Nanobody recognition of the CRISPR-associated protein Cas6/Csy4

The starting design is a nanobody set against an extended loop of Cas6/Csy4, a subtype I-F CRISPR-associated protein from Gammaproteobacteria. All structures and outcomes here are computed from predicted models of the interface, and none is measured. Residues are numbered sequentially along each chain, not by an antibody scheme.

Target sequence: MDANYYLDIRVLESSDDTDLKLGHIRNQIYTVIHGAFRKLPAHYALALEISDKLKAKQEQFEKKHGRSAKPNFDILRIFAEKQDELDELIEAIKGHWKIRDYTVLGVAIPVPAAKISGWKSYRKFRIPTLKAERTKLSHQNEPLRDRRLKTAKGMPFFQVVSSTGHGFTVIIDVQESEDAGYGLPDSYGLARKESPFALPVF

Starting nanobody: QVQLQESGGGLVQAGGSLRLSCAASGNISSLDLVGWYRQAPGKEREFVAAIDSDDYKLYADSVKGRFTISRDNAKNTVYLQMNSLKPEDTAVYYCASPNSGYWGQGTQVTVSS

Structure prediction before any mutation:
């Protein structure tokens, strides 16, 4: 895809309660954004970024404890080809109470082409369902499911609730890439194996 | 906390120039991106220009070559020099650091034909 403009949505932790952790809040924010991706005609791609505030918190943890902090993210960076496409996304989500209360919602900004330092692919990491295993004689698929579950440990993910109330997990395989490719994102903002693309890092 | 206040708006004829100023009440150099955004009546707010902490400058295609953004950290101020103004540039201009959630009140720019 042509990632010419970006929008940052920074997810805020609740100040009222330690029970509302960053991970829970960003799942709810992503559910709202995914709903908008499905309704709008444009192609939106998702990258995961870390704010300076969260990065500083991780660095302080590492100095205090002498070990690496867990990988984390608090910015949903959404790319589109045109500024108007991101403006339409902003209009679609800005009125939602979770967006108003739990995010700093940015505006569409041009990608700073001269500052691009690399490319990252954000691909959906698929784990076979138990239903798919039963259809394909599940005992032949059990090692694949178990192996992919093990591989998925530590990957960024969202737990999403559909409009019908069903929960599911979107697992994201993040890989460095040498170029942008030319694939288009799915309705989750992610690359597929058969239609690859990468997003600029800057 | 940072507070942003715009000034320098007004009425100008097409082809004219204006300089907008954005004074910050806090340390403007602590913000990663500070810029100008505009909203015309009945339209969505759009990006105009921004400057980051490394003095890297970004411009919307519609203003490239006509507008210049700059920063004076000693005065804690960001400037937008607007030359060759067109009626299409008529809008309320906001100074902002959107990723930090800071927005000014806006200053009106009106370009008459």
């Amino acid at each position: 895809m042509d990632a010419n403009y970006y929008l940052d949505i920074r997810v805020l932790e609740s100040s009222d309660d330690t029970d509302l952790k960053l991970g829970h809040i960003r799942n709810q924010i992503y559910t709202v954004i995914h709903g908008a991706f499905r309704k709008l005609p444009a192609h939106y791609a998702l990258a995961l970024e870390i704010s300076d505030k969260l990065k500083a918190k991780q660095e302080q943890f590492e100095k205090k404890h002498g070990r690496s902090a867990k990988p984390n993210f608090d910015i949903l960076r959404i790319f589109a080809e045109k500024q108007d496409e991101l403006d339409e996304l902003i209009e679609a989500i800005k009125g939602h109470w979770k967006i108003r209360d739990y995010t700093v919602l940015g505006v569409a900004i041009p990608v700073p082409a001269a500052k691009i330092s690399g490319w990252k692919s954000y691909r959906k990491f698929r784990i076979p369902t138990l239903k798919a295993e039963r259809t394909k004689l599940s005992h032949q698929n059990e090692p694949l499911r178990d192996r992919r579950l093990k591989t998925a440990k530590g990957m960024p993910f969202f737990q999403v609730v559909s409009s019908t109330g069903h929960g599911f997990t979107v697992i994201i395989d993040v890989q460095e890439s040498e170029d942008a490719g030319y694939g288009l994102p799915d309705s989750y903002g992610l690359a597929r194996k058969e239609s690859p693309f990468a997003l600029p890092v800057f | 906390q940072v507070q942003l206040q715009e000034s320098g708006g007004g009425l100008v004829q097409a082809g004219g120039s204006l300089r907008l100023s954005c004074a910050a009440s806090g340390n403007i150099s602590s913000l990663d991106l500070v810029g100008w955004y505009r909203q015309a009546p009945g339209k969505e707010r759009e990006f105009v220009a921004a400057i980051d902490s490394d003095d890297y400058k970004l411009y919307a295609d519609s203003v490239k070559g006509r507008f210049t953004i700059s920063r004076d950290n000693a005065k804690n101020t960001v400037y937008l020099q607007m030359n060759s103004l067109k009626p299409e540039d008529t809008a309320v201009y906001y100074c902002a650091s959107p990723n930090s959630g800071y927005w000014g009140q806006g200053t009106q720019v009106t370009v008459s034909s």

In the starting model, the binder's framework residues Tyr37 and Trp103 join Pro98 of CDR3 around target Val107, while framework Phe47 rests on target Pro110. In CDR2, Leu58 lies against target Pro112, Tyr56 covers target Pro112, Ala114 and Lys115, and Asp52 and Asp54 form salt bridges with that lysine. Binder Asn99 hydrogen-bonds to target Asp8, and binder Glu44 sits near the like charge of target Glu91. Each trial makes its swaps in the binder and is compared with the reference, the best design so far.

Trial 1. I28L/L33R/L58S changes Ile28, which has no lasting contact, Leu33, which brushes target Tyr6 and Ile109, and Leu58, which lies on target Pro112. The variant is predicted to bind worse, and the starting design remains the reference. No reliable placement emerges, so the new contacts are unknown. A charge beside Ile109 and a smaller, polar group at Pro112 could each weaken nonpolar packing, but the swaps cannot be judged separately.

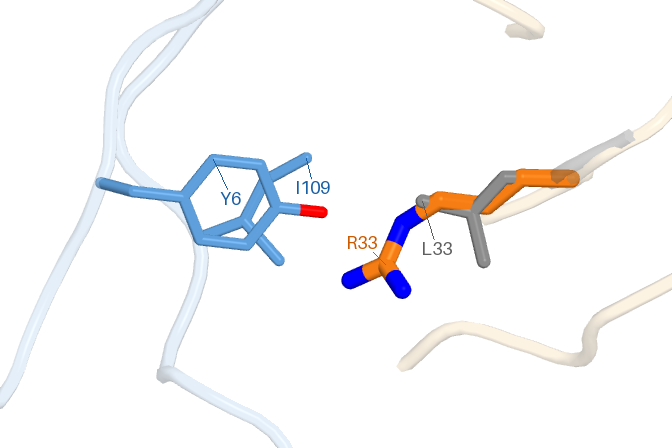
L33R laid onto the reference pose near target Tyr6 and Ile109, with the old side chain gray, the new one orange and target residues blue. Here and below, any dashes link polar atoms that lie close in one sampled model; the text follows the consensus of the predictions, so the two can differ.

Trial 2. D32E/L33I/Y56F alters Asp32, which has no steady partner, Leu33, at the edge of target Tyr6 and Ile109, and Tyr56, on target Pro112, Ala114 and Lys115. Predicted binding is far better, and all three swaps enter the reference. Ile33 now packs against Ile109, Phe56 keeps the tyrosine's partners, and Glu32 comes near the like charge of the target's Asp52.

The framework contacts shift too. Binder Tyr37 trades its packing on Val107 for a hydrogen bond to the backbone of target Ala108, and binder Arg45 and Phe47 make backbone hydrogen bonds with target Gln83. Binder Glu44 is no longer close to Glu91, and binder Asp54 loses its salt bridge. Closer nonpolar fit and the added hydrogen bonds may explain the gain, though no single swap can take the credit.

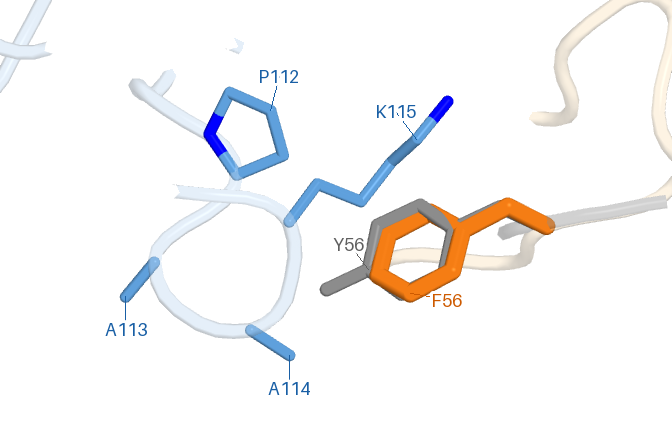
Y56F beside target Pro112, Ala113, Ala114 and Lys115.

Trial 3. A50E/F56D/S97D places acids at Ala50, which grazes target Ile109, at Phe56, which covers target Pro112, Ala114 and Lys115, and at Ser97, which grazes target Val107. This design is predicted to bind far worse and is dropped. The model cannot settle on a pose. Carboxylates are costly to strip of water, and these would probably face largely nonpolar surface, a cost that nearby Lys115 may not repay.

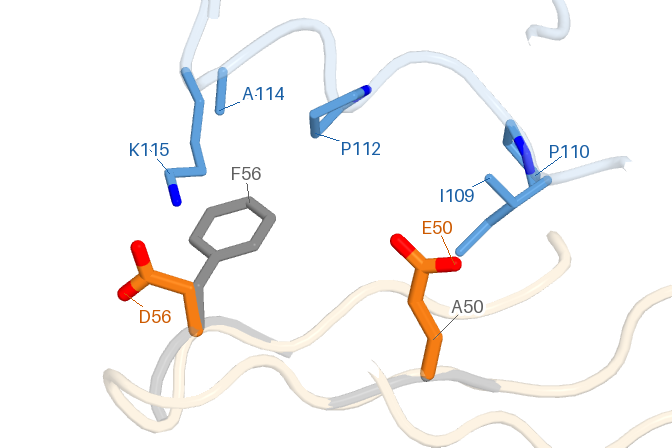
F56D and A50E laid onto the reference pose, with target Ile109, Pro110, Pro112, Ala114 and Lys115.

Trial 4. F56D/P98Y/G101M replaces the same Phe56 along with two CDR3 residues. Pro98 packs against target Val107 and Ile109 and shares a backbone hydrogen bond with Val107, while Gly101 lightly touches target Leu105, Gly106 and Val107. The prediction is for far worse binding, so the reference stands. With no dependable pose, one can only suggest that lost packing at position 56 or added bulk in CDR3 spoils the fit.

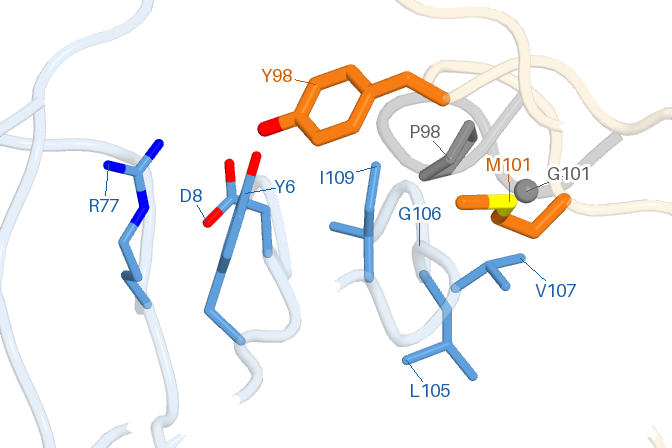
P98Y and G101M laid onto the reference pose among target Tyr6, Asp8, Arg77, Leu105, Gly106, Val107 and Ile109.

Trial 5. N99D changes one CDR3 residue, Asn99, which in the reference only brushes target Val104. The variant is predicted to bind far worse and is not kept. It has no trustworthy pose, and so light a contact does not explain the loss. However, Asn99 hydrogen-bonded to target Asp8 in the starting model. Aspartate has nearly the same shape but carries a negative charge and lacks the amide donor, so repulsion from Asp8 is a plausible cause.

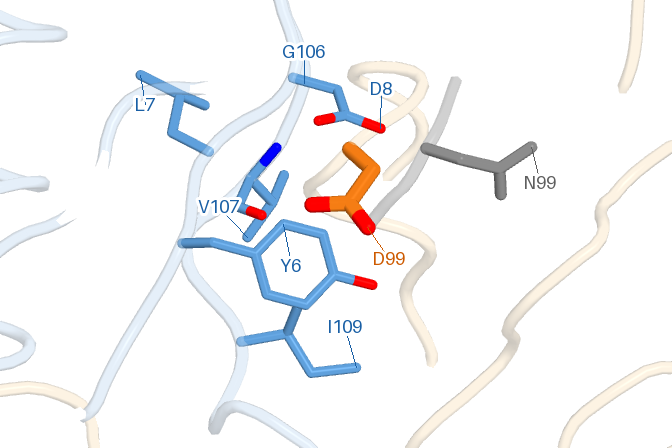
N99D laid onto the reference pose near target Tyr6, Leu7, Asp8, Gly106, Val107 and Ile109.

Trial 6. I33P/D52I/F56I exchanges Ile33, which lies on target Ile109, the binder's Asp52, which pairs with target Lys115, and Phe56, which spans target Pro112 to Lys115. Binding is predicted to be far worse, leaving the reference unchanged. The pose is uncertain. Isoleucine cannot form the salt bridge, and proline may distort the end of CDR1, but the share of each swap is unknown.

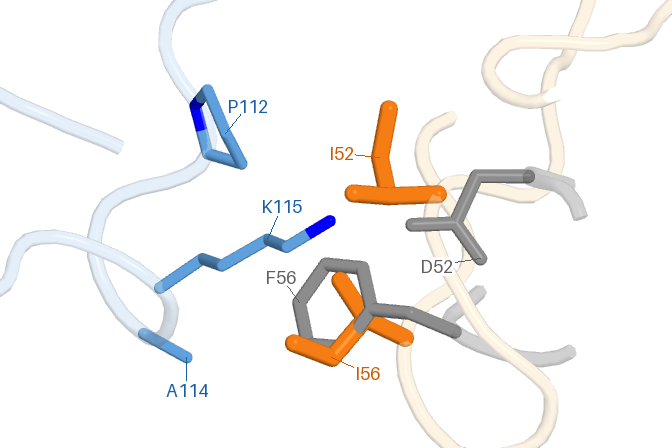
F56I and D52I with target Pro112, Ala114 and Lys115.

Trial 7. L58D/S97T/P98Y involves Leu58, which now rests on target Pro110, Ser97, at the margin of target Val107, and Pro98, against Val107 and Ile109. The result, predicted to bind far worse, is set aside. No convincing complex forms in the model. An acid is probably a poor partner for a proline ring, and tyrosine may be too large for position 98, although it is never tested alone.

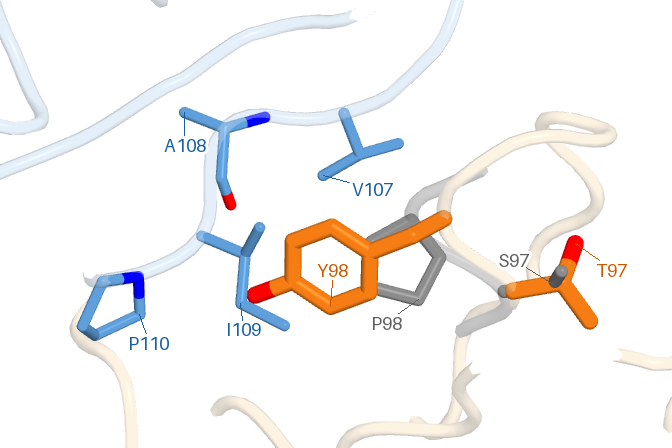
P98Y and S97T laid onto the reference pose beside target Val107, Ala108, Ile109 and Pro110.

Trial 8. P98L/S100L puts leucine in place of Pro98, the partner of target Val107 and Ile109, and of Ser100, which skims target Val104 and Leu105. The pair is predicted to bind far worse and is discarded. The binder's position cannot be assigned with confidence. Both new side chains are nonpolar, so hydrophobicity alone seems insufficient; leucine may reach too far at position 98, where the two backbones meet.

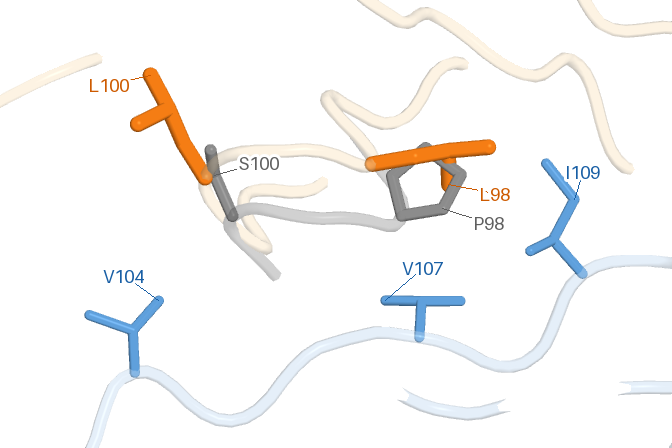
P98L and S100L laid onto the reference pose with target Val104, Val107 and Ile109.

Trial 9. A50P/S97Y changes two small residues, Ala50 and Ser97, in slight contact with target Ile109 and Val107 respectively. Far worse binding is predicted, and neither swap is retained. Again there is no reliable pose. Proline removes a backbone donor and could disturb the strand leading into CDR2, while tyrosine could crowd the approach to Val107.

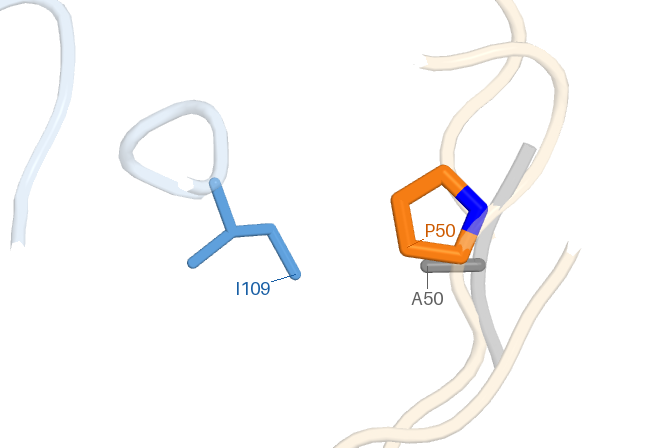
A50P laid onto the reference pose next to target Ile109.

Trial 10. L58I/S100F replaces Leu58, on target Pro110, and Ser100, at the fringe of target Val104 and Leu105. The design is predicted to bind better and becomes the reference. Ile58 packs against both Pro110 and Pro112, while Phe100 touches target Arg10, Val104 and Leu105 only lightly. Wider coverage of the prolines is a reasonable explanation, but the ring may also contribute. That position 100 accepts phenylalanine hints that Leu98 was the greater problem in trial 8.

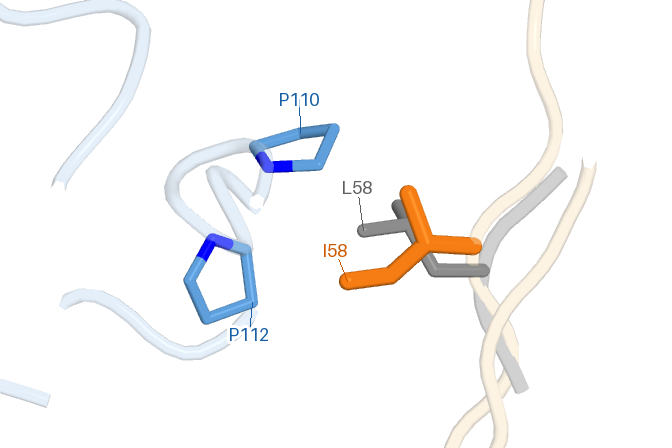
L58I against target Pro110 and Pro112.

Trial 11. K57T alters Lys57, a CDR2 residue with no persistent target contact. Predicted binding is about the same, and the reference keeps its lysine. Thr57 finds no partner either, which suggests that this side chain points away from the interface, although both its neighbors take part.

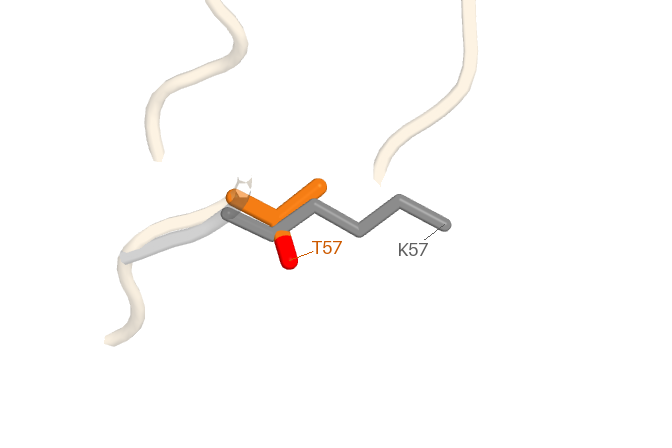
K57T, with no target residue close enough to be drawn.

Trial 12. D52S replaces the binder's Asp52, the salt-bridge partner of target Lys115. This variant is predicted to bind far worse and is rejected. The model no longer places the binder with any certainty. Serine is polar but short and uncharged, so the ion pair probably anchors this end of the interface. Its loss could also account for trial 6.

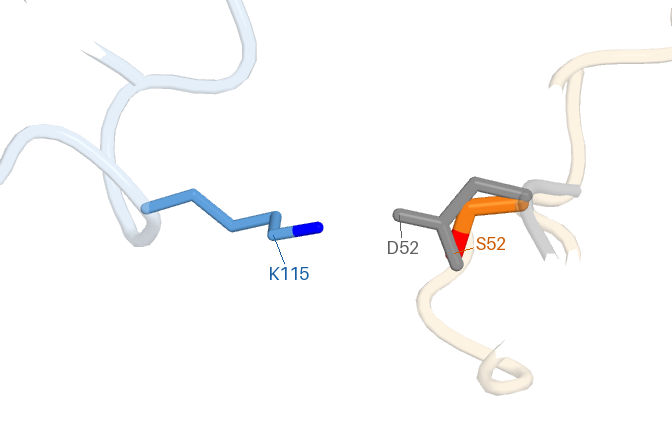
D52S laid onto the reference pose near target Lys115.

Trial 13. P98V changes Pro98, which packs on target Val107 and Ile109 and hydrogen-bonds to Val107 through the backbone. The swap is predicted to bind better and is carried into the reference. Val98 preserves these contacts, while binder Phe47 takes over from Ile33 in packing against Ile109. The contacts alone do not explain the gain. Valine is compact and favors an extended backbone, so it may suit the pairing with Val107 without the reach of leucine or tyrosine.

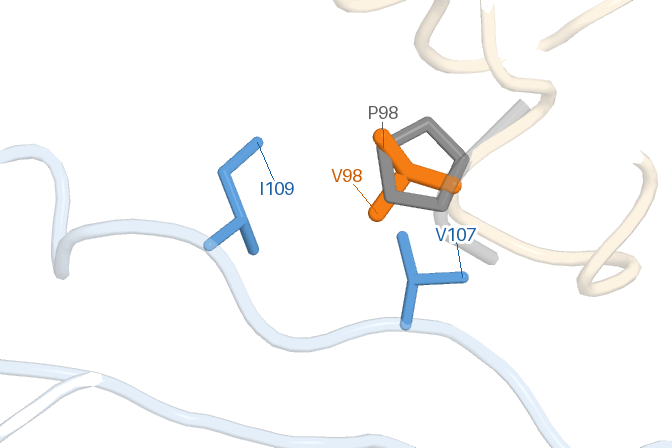
P98V beside target Val107 and Ile109.

Trial 14. S53R/D55G/I58T changes Ser53 and Asp55, neither in steady contact, and Ile58, which now rests on target Pro112. The variant is predicted to bind about as well as the reference, which stays in place. Arg53 forms a salt bridge with the target's Asp52, Gly55 has no partner, and Thr58 only skims Pro110 and Pro112. The new ion pair may offset the thinner packing, or both effects may be small.

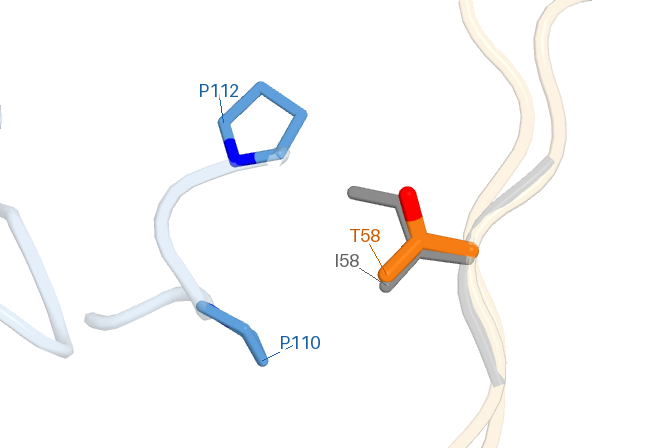
I58T near target Pro110 and Pro112.

Trial 15. F56L replaces the ring that covers target Pro112, Ala114 and Lys115. Predicted binding is essentially unchanged, and Phe56 is retained. Leu56 packs only against Lys115, while binder Ile58 gains contact with target Ile109. An aromatic ring thus appears dispensable, perhaps because neighboring packing adjusts.

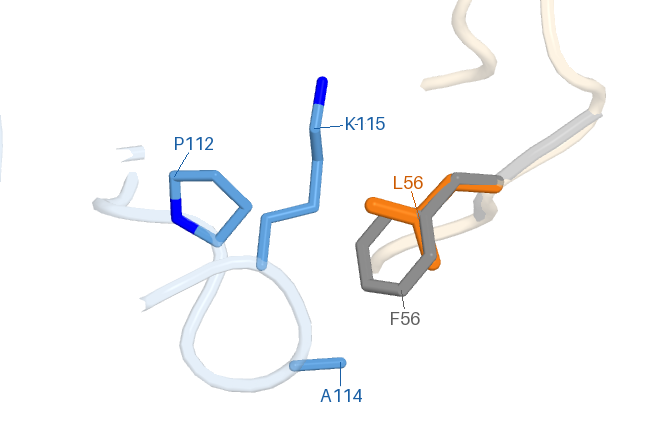
F56L with target Pro112, Ala114 and Lys115.

The best design is that of trial 13, carrying D32E/L33I/Y56F/L58I/P98V/S100F. It is predicted to bind far better than the start, and its interface is modelled with confidence. In it, Phe100 packs against target Val104, while binder Glu32 and Glu44 lie near the like charges of target Asp52 and Asp84.

Final nanobody: QVQLQESGGGLVQAGGSLRLSCAASGNISSLEIVGWYRQAPGKEREFVAAIDSDDFKIYADSVKGRFTISRDNAKNTVYLQMNSLKPEDTAVYYCASVNFGYWGQGTQVTVSS

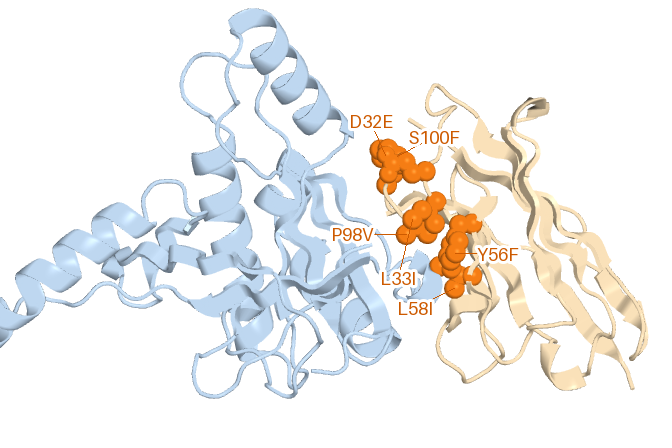
The whole final complex, with the target pale blue, the binder pale orange and side chains that differ from the start as orange spheres.

The predictions favor a binder that covers the target's nonpolar stretch from Val104 to Pro112 and offers an acid to Lys115. Binder Tyr37, Trp103 and a compact Val98 surround Val107, and Phe47 covers Ile109 and Pro110, with hydrogen bonds to target Gln83, Val107 and Ala108 in support. In the binder, the models favor aspartate at 52, phenylalanine or leucine at 56, isoleucine at 58 and neutral asparagine at 99, while position 57 tolerates threonine and position 100 has room for a ring. They most clearly disfavor removing the charge at 52 or adding an acid at 99. On the weaker evidence of combined swaps, they also disfavor charges facing the nonpolar stretch, large side chains at 97 and 98, and proline at 33 or 50.